Designing a minibinder against an Actinomycetes pyridoxamine 5'-phosphate oxidase N-terminal domain-containing protein

Target sequence, possibly one domain of the protein: MRETPEEIAGLQALLDASLAGSTAHLRSVYSDRTITAAQLASVLTGMCTLALSTVTAKGEPRISAVDGHFLHAEWYFGTARTAAKARHLAARPAASVAHLRGDDLGVFVHGTAAVVEPGSEGWPELLAYLRDFYGHDAFDWENEVVYYRLLPHWMTVYAPDLTKLI

Starting binder, 76 residues: MIYRYGPVEGRQRSYPKGDKTVYVVNAERNGVPYQVTVEVDTTDPEEIADDIDKKLEQDGIENIDALAIVKAIRAQ

Modelled complex:
Amino acid sequence: MRETPEEIAGLQALLDASLAGSTAHLRSVYSDRTITAAQLASVLTGMCTLALSTVTAKGEPRISAVDGHFLHAEWYFGTARTAAKARHLAARPAASVAHLRGDDLGVFVHGTAAVVEPGSEGWPELLAYLRDFYGHDAFDWENEVVYYRLLPHWMTVYAPDLTKLI
Amino acid sequence: MIYRYGPVEGRQRSYPKGDKTVYVVNAERNGVPYQVTVEVDTTDPEEIADDIDKKLEQDGIENIDALAIVKAIRAQ
Repeated sequence: MRETPEEIAGLQALLDASLAGSTAHLRSVYSDRTITAAQLASVLTGMCTLALSTVTAKGEPRISAVDGHFLHAEWYFGTARTAAKARHLAARPAASVAHLRGDDLGVFVHGTAAVVEPGSEGWPELLAYLRDFYGHDAFDWENEVVYYRLLPHWMTVYAPDLTKLI
Repeated sequence: MIYRYGPVEGRQRSYPKGDKTVYVVNAERNGVPYQVTVEVDTTDPEEIADDIDKKLEQDGIENIDALAIVKAIRAQ
């Protein structure tokens, strides 16, 4: 999928707002060590493994790996409907993800996991993407899998050398 | 990665043990049966499901709907 100019502008605004609202220390860590929203979108192609953070009923953190797809300038990820992380997100949709490529890239997002329901406006395009990427019959996409869109409220990117992200 | 496990063989059940309750979960993985037991000190179904998940993770088992199992046992 290819982001629109509006989606890139929205992503850039989020990145800028997240740093502007941060401490001076955090801003100094990212000074000259980040990239633009447009550059980021060009780097986050194909499947990008995410470390996903969810919270149990007792308030304990859990971290697990999911296949991340950066589409329309937002993260999409899925899991089995029976998975513990799916139960966690249904009860407490606040979630964070990280995508890391050694010392060359760190993408960190805090947000809310919203289910992309079969029959919703966004479902046909997402389903077509997933079938193309994994194979049409890889999973029972409508009945045994649940897909999420991470709605970000904070996002930072650590990328000190763009030339290493080709 | 999505795997499918499910409760088969044997009845899912619980029984009291002092101030705790013991949940007995029977399931299979590709036709191989397994059983776990979990002592819980809570009556909240979601907390019980998280405790069952913690036990299953020790065996590398995920994607079992522990909350559905708890609800099914309580409906018996």

The target site includes the basic residues Lys58, Arg62 and Arg87, the polar Thr56, Thr82 and His88, and the aromatic Tyr134, Phe139, Trp141 and Tyr147. All structures and outcomes here are computed, not measured, and real binding may differ.

Each variant mutates the incumbent, the best binder so far, and is compared with it. Mutations carry forward only when a variant becomes the incumbent.

1. What do Glu47Arg and Ala49Tyr do to binding? Prediction: They impair it. The binder's first helix gains a reversed charge and a bulky ring. Neither this variant nor the starting design docks reliably, so contacts cannot explain the difference.

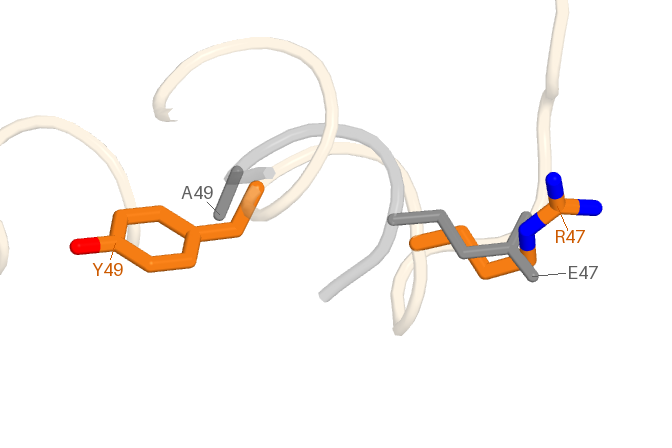
Glu47Arg and Ala49Tyr, with the old binder laid onto the new pose, old side chains gray and new ones orange; target residues, blue elsewhere, are too distant to draw. In every panel, a dashed line is a polar contact in that particular model; the description keeps to bonds found in a majority of the models.

2. In which direction do Asp53Ser and Lys54Asp push binding? Prediction: Sharply upward, making this variant the incumbent. A well-defined pose appears, in which the first helix's Ser53 hydrogen-bonds to target Arg87 and Asp54 forms a salt bridge with target Arg62. Replacing a positive charge with a negative one plausibly suits this basic patch, though neither mutation is tested alone.

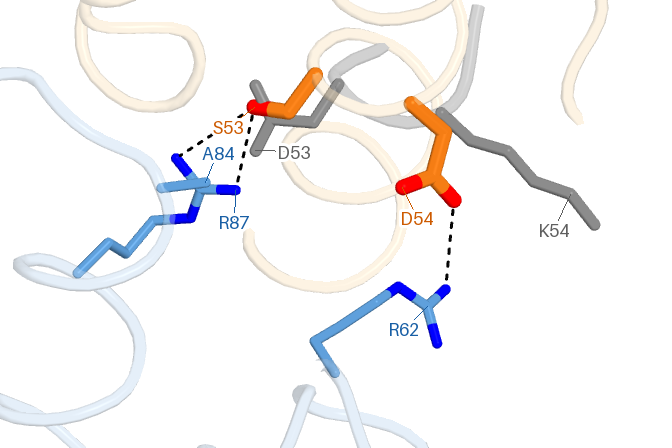
Asp53Ser and Lys54Asp with target Arg62, Ala84 and Arg87.

3. After Asp50Val, does the binder attach better than before? Prediction: No, far less well. In the first helix, Asp50 rests against target Thr56, forms a salt bridge with target Arg87, and hydrogen-bonds to the target's His88 and Ala57 backbone. Valine's side chain supplies neither charge nor hydrogen bonds, which probably explains why the pose becomes uncertain.

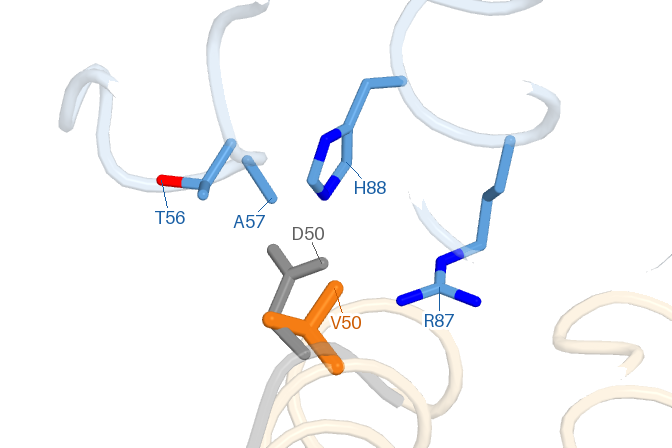
Asp50Val overlaid on the earlier pose, with target Thr56, Ala57, Arg87 and His88.

4. True or false: relative to the incumbent, Asp54Leu would favor binding? Prediction: False; it would strongly disfavor it. Leucine is similar to aspartate in shape but cannot keep the salt bridge to target Arg62, and no reliable pose remains. This single mutation suggests that the carboxylate matters.

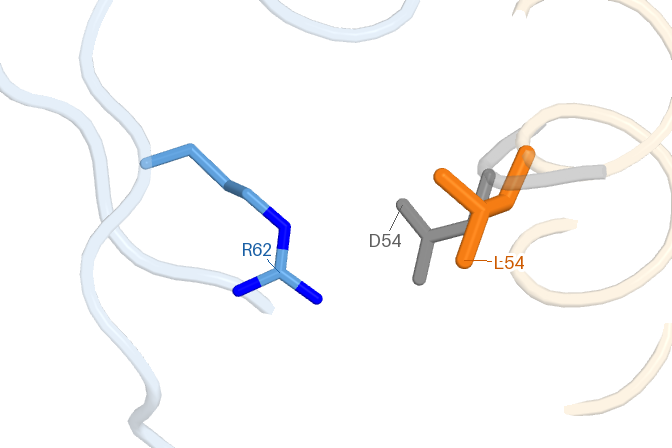
Asp54Leu overlaid on the earlier pose, with target Arg62.

5. Do Arg4Phe and Asp51Trp make the binder stick better? Prediction: No, they make binding much worse. Loop residue Arg4 has no consistent target contact, and helix residue Asp51 only grazes target Lys58. With aromatic rings replacing both charges, the binder cannot be placed confidently, a loss those sparse contacts do not explain.

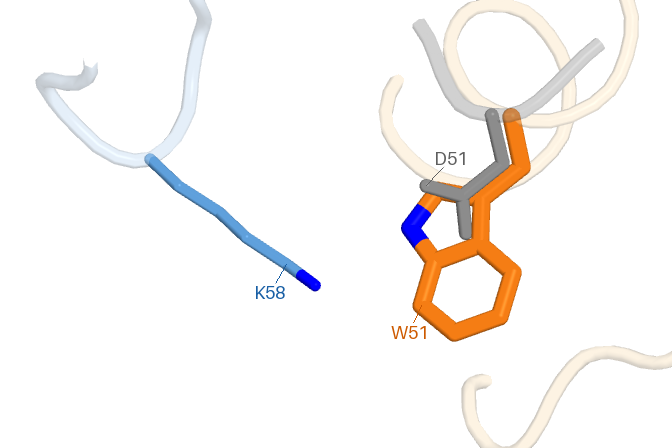
Asp51Trp overlaid on the earlier pose, with target Lys58.

6. What do Ile2Trp and Glu47Tyr do to binding? Prediction: They impair it severely. The binder's Ile2 lies against target Phe139, and its Glu47 against target Lys58, whereas the variant has no dependable pose. Tryptophan may be too bulky, or tyrosine may forfeit a useful negative charge near the lysine.

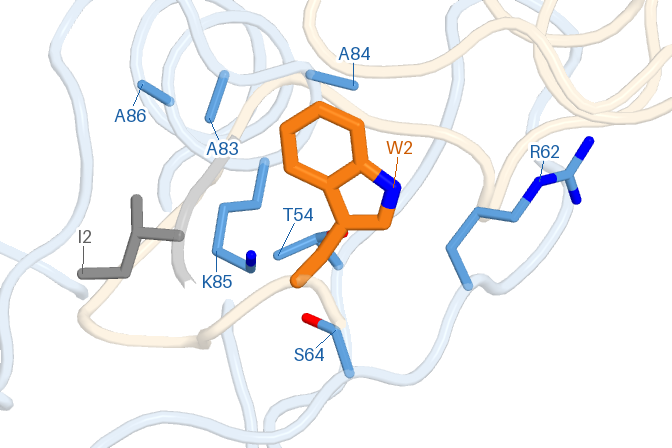
Ile2Trp overlaid on the earlier pose, with target residues including Thr54, Arg62, Ser64 and Lys85.

7. In which direction does Asp65Glu push binding? Prediction: Steeply downward. Asp65, in the loop before the binder's second helix, sits against target Thr82. Glutamate keeps the charge and adds only a methylene group, yet docking becomes uncertain, suggesting that side-chain length matters here.

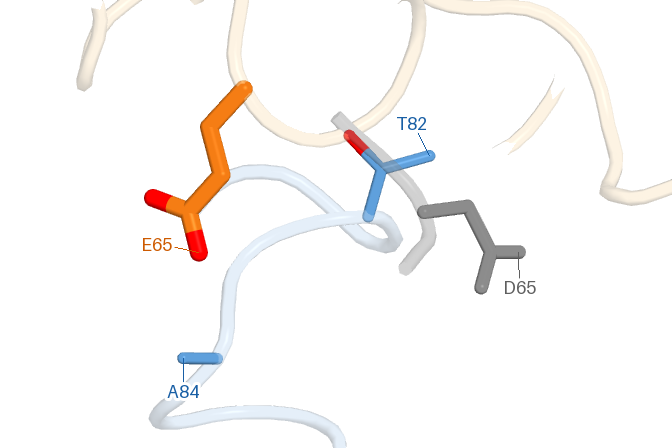
Asp65Glu overlaid on the earlier pose, with target Thr82 and Ala84.

8. After Ile2Pro and Asp54Phe, does the binder attach better? Prediction: No, it attaches less well. A pose survives, but neither new residue touches the target steadily. Ile2's packing against target Phe139 and Asp54's salt bridge to target Arg62 disappear, and binder Asn63 loses contact with target Ala80. Any of these losses could contribute.

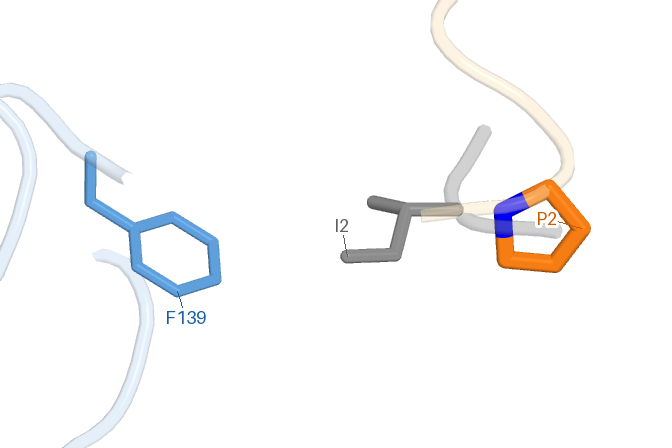
Ile2Pro with target Phe139.

9. True or false: Ala49Leu with Leu67Asp would favor binding? Prediction: False; the pair would greatly disfavor it. Ala49 and Leu67, one from each binder helix, both press against target Arg87, which also hydrogen-bonds to Ala49's backbone. The variant lacks a convincing pose. Extra bulk at 49 or a charge at 67 may disturb the fit around the arginine.

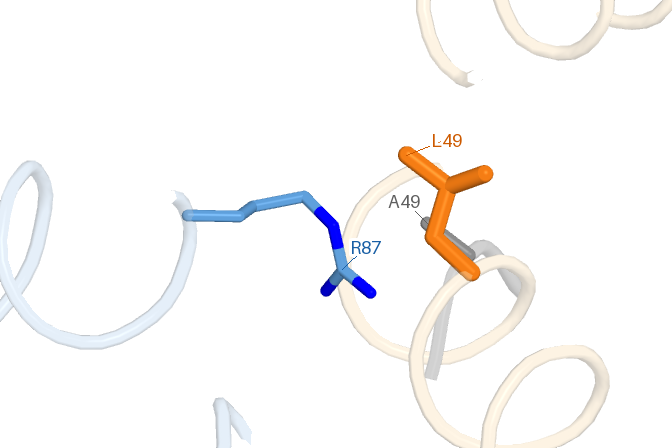
Ala49Leu with target Arg87.

10. Does Asp51Leu make the binder stick better? Prediction: No, binding becomes much worse. Although Asp51 merely brushes target Lys58, replacing it alone leaves the pose unresolved. Its charge may help attract the first helix to the basic patch, but direct contacts do not account for so large an effect.

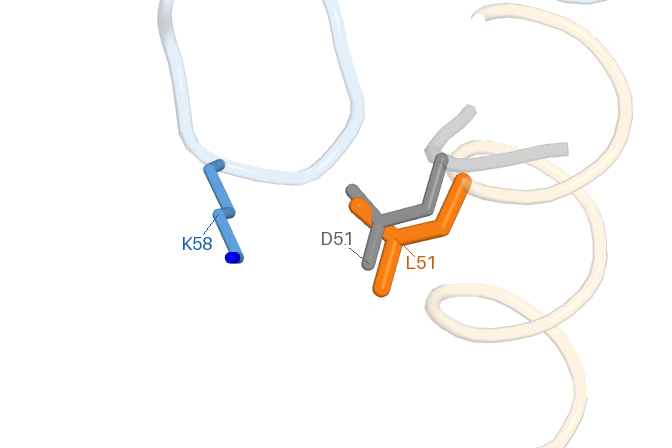
Asp51Leu overlaid on the earlier pose, with target Lys58.

11. What do Ala49Ile and Asp51Thr do to binding? Prediction: They impair it greatly. The incumbent's Ala49 nestles against target Arg87 and its Asp51 lightly touches target Lys58, while the variant does not dock reliably. Both new residues are beta-branched, which can weaken a helix, and the lost negative charge may also count.

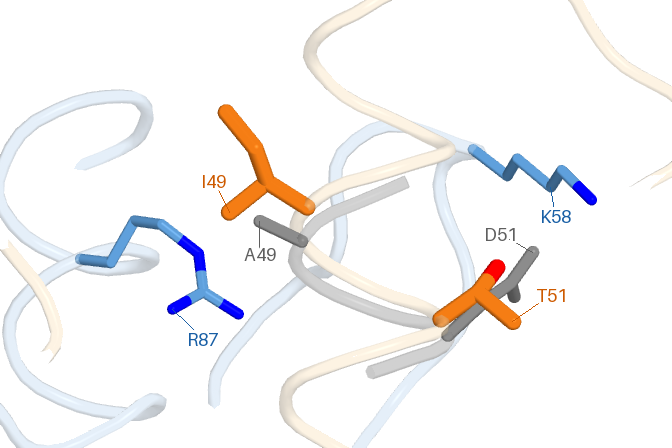
Ala49Ile and Asp51Thr overlaid on the earlier pose, with target Lys58 and Arg87.

12. In which direction do Ile64Asn and Ala66Ser push binding? Prediction: Far downward. Near the start of the binder's second helix, Ile64 only skims target Thr82, as Ala66 does target Arg87. The more polar pair yields no trustworthy pose. Such faint contacts explain little, so an effect on the binder's own fold is possible.

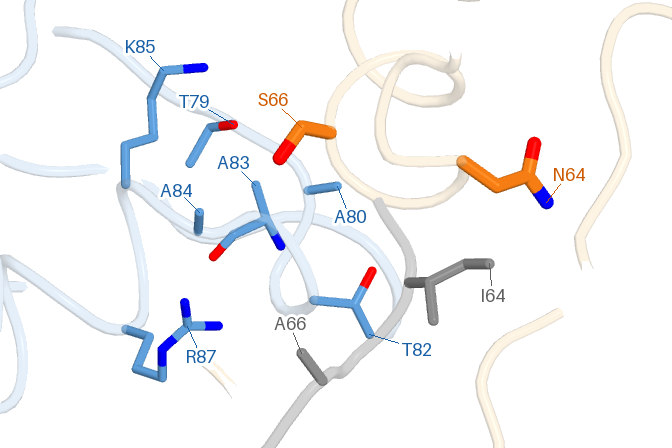
Ile64Asn and Ala66Ser overlaid on the earlier pose, with target residues including Thr82, Ala84 and Arg87.

13. After Glu9Leu and Asp54Ala, does the binder attach better? Prediction: No, much less well. Glu9, in the binder's first strand, has no steady target partner, while Asp54 pairs with target Arg62. Alanine cannot make that salt bridge, and the pose becomes uncertain. This agrees with Asp54Leu, although Glu9Leu may contribute too.

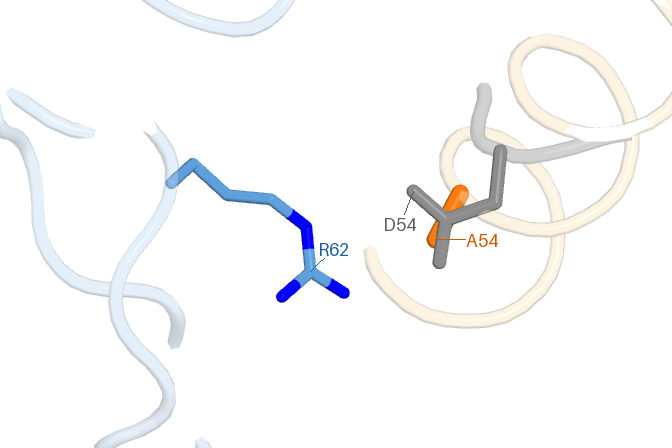
Asp54Ala with target Arg62.

14. True or false: Asp50Asn with Asn63Tyr would favor binding? Prediction: False; binding would suffer heavily. Asparagine at 50 can still form hydrogen bonds but lacks the charge for the salt bridge to target Arg87. Loop residue Asn63 touches target Ala80 and makes a backbone hydrogen bond to target Thr82, an arrangement tyrosine might crowd. Either change could explain the absence of a reliable pose.

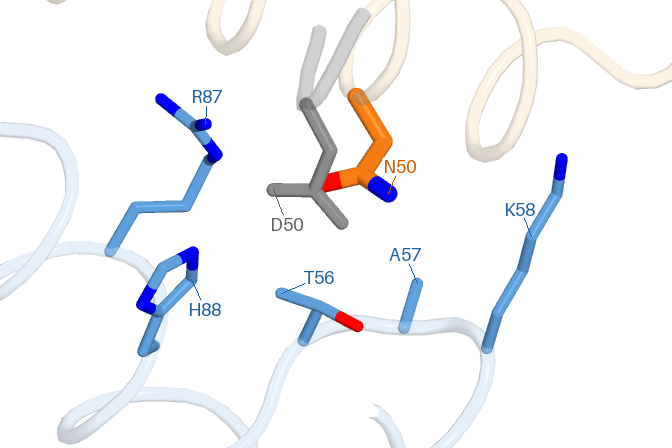
Asp50Asn overlaid on the earlier pose, with target Thr56, Ala57, Lys58, Arg87 and His88.

15. Do Tyr5Gln and Pro7Lys make the binder stick better? Prediction: Yes, they improve binding, and the variant becomes the incumbent. Neither loop position 5 nor strand position 7 contacts the target steadily, before or after. Elsewhere, binder Tyr3 gains packing against target Ala80 and Phe139, binder Glu62 forms a salt bridge with target Lys85, and binder Asn63 loses its packing against target Ala80. The benefit seems indirect, perhaps through a rearranged N-terminal segment.

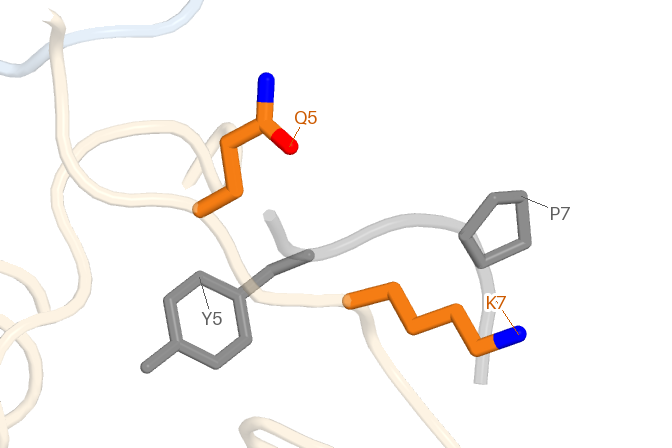
Tyr5Gln and Pro7Lys, with the old binder laid onto the new pose and no target residue near enough to draw.

16. What do Ile2Arg and Asp50Asn do to binding? Prediction: They impair it badly. Arginine puts a charge where Ile2 meets the ring of target Phe139, and asparagine removes the charge that pairs Asp50 with target Arg87. No clear pose emerges. This fits a need for aspartate at 50, though Asp50Asn is not tested alone.

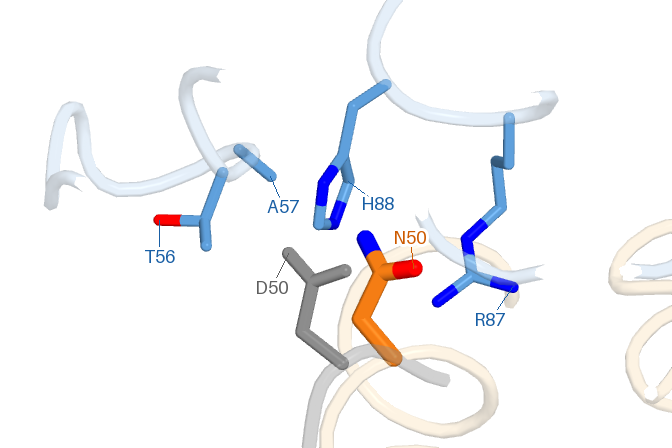
Asp50Asn overlaid on the earlier pose, with target Thr56, Ala57, Arg87 and His88.

17. In which direction does Glu46Asp push binding? Prediction: Strongly upward, giving a new incumbent. In the first helix, Glu46 lies against target Ala57 and forms a salt bridge with target Arg92, whereas the shorter Asp46 only grazes that alanine. The pose shifts: binder Ile2 now meets target Val66, and binder Tyr3 rests on target Gly78 and hydrogen-bonds to target Tyr134. Tyr3 leaves target Ala80, and binder Glu62 loses its bridge to target Lys85. Better seating of the N-terminal loop apparently outweighs the lost salt bridges.

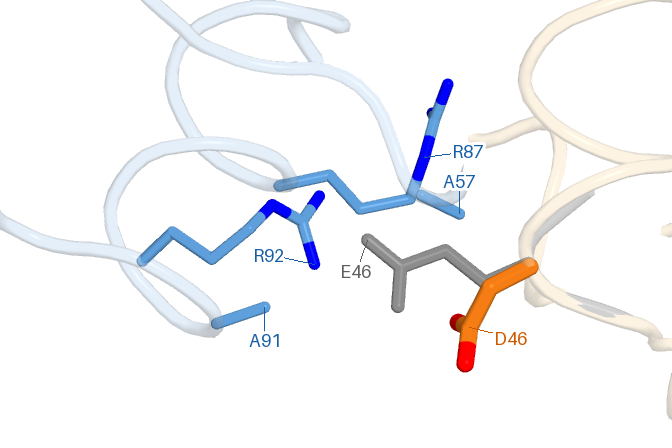
Glu46Asp with target Ala57, Arg87, Ala91 and Arg92.

The best design is variant 17, which carries Tyr5Gln, Pro7Lys, Glu46Asp, Asp53Ser and Lys54Asp. It has a confidently modelled interface and is predicted to bind far better than the starting design.

Final binder: MIYRQGKVEGRQRSYPKGDKTVYVVNAERNGVPYQVTVEVDTTDPDEIADDISDKLEQDGIENIDALAIVKAIRAQ

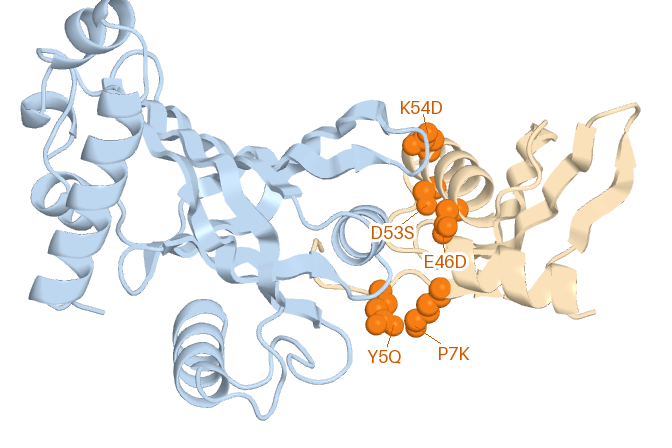
The final complex, with the target pale blue, the binder pale orange and side chains that differ from the start as orange spheres.

What does this target want from a binder? The predictions favor an acidic helix facing its basic patch. Binder Asp50 engages the target's Thr56, Ala57, Arg87 and His88, and binder Asp54 pairs with target Arg62. The binder also surrounds target Arg87 with a small Ala49, a hydrogen-bonding Ser53 and a nonpolar Leu67. Aspartate is favored over leucine at binder position 51, and over glutamate at 46 and at 65, which joins Asn63 in contacting target Thr82.

The predictions also favor an N-terminal loop seated in the aromatic patch. Binder Tyr3 lies among the target's Tyr134, Phe139, Trp141, Val145 and Tyr147 and hydrogen-bonds to both tyrosines, suggesting that a ring with a hydroxyl suits this position, although no variant tests it. The nonpolar Ile2 meets target Val66 and Asp67 and shares a backbone hydrogen bond with target Ala80. Binder Arg4 and Gln5 hydrogen-bond to the target backbone at Ala138 and Glu144, respectively.

The clearest changes to avoid are hydrophobic replacements for binder Asp50, Asp51 or Asp54, and lengthening Asp65. On weaker evidence from paired mutations, the predictions also disfavor tryptophan, proline or arginine at binder position 2, and larger side chains at 49.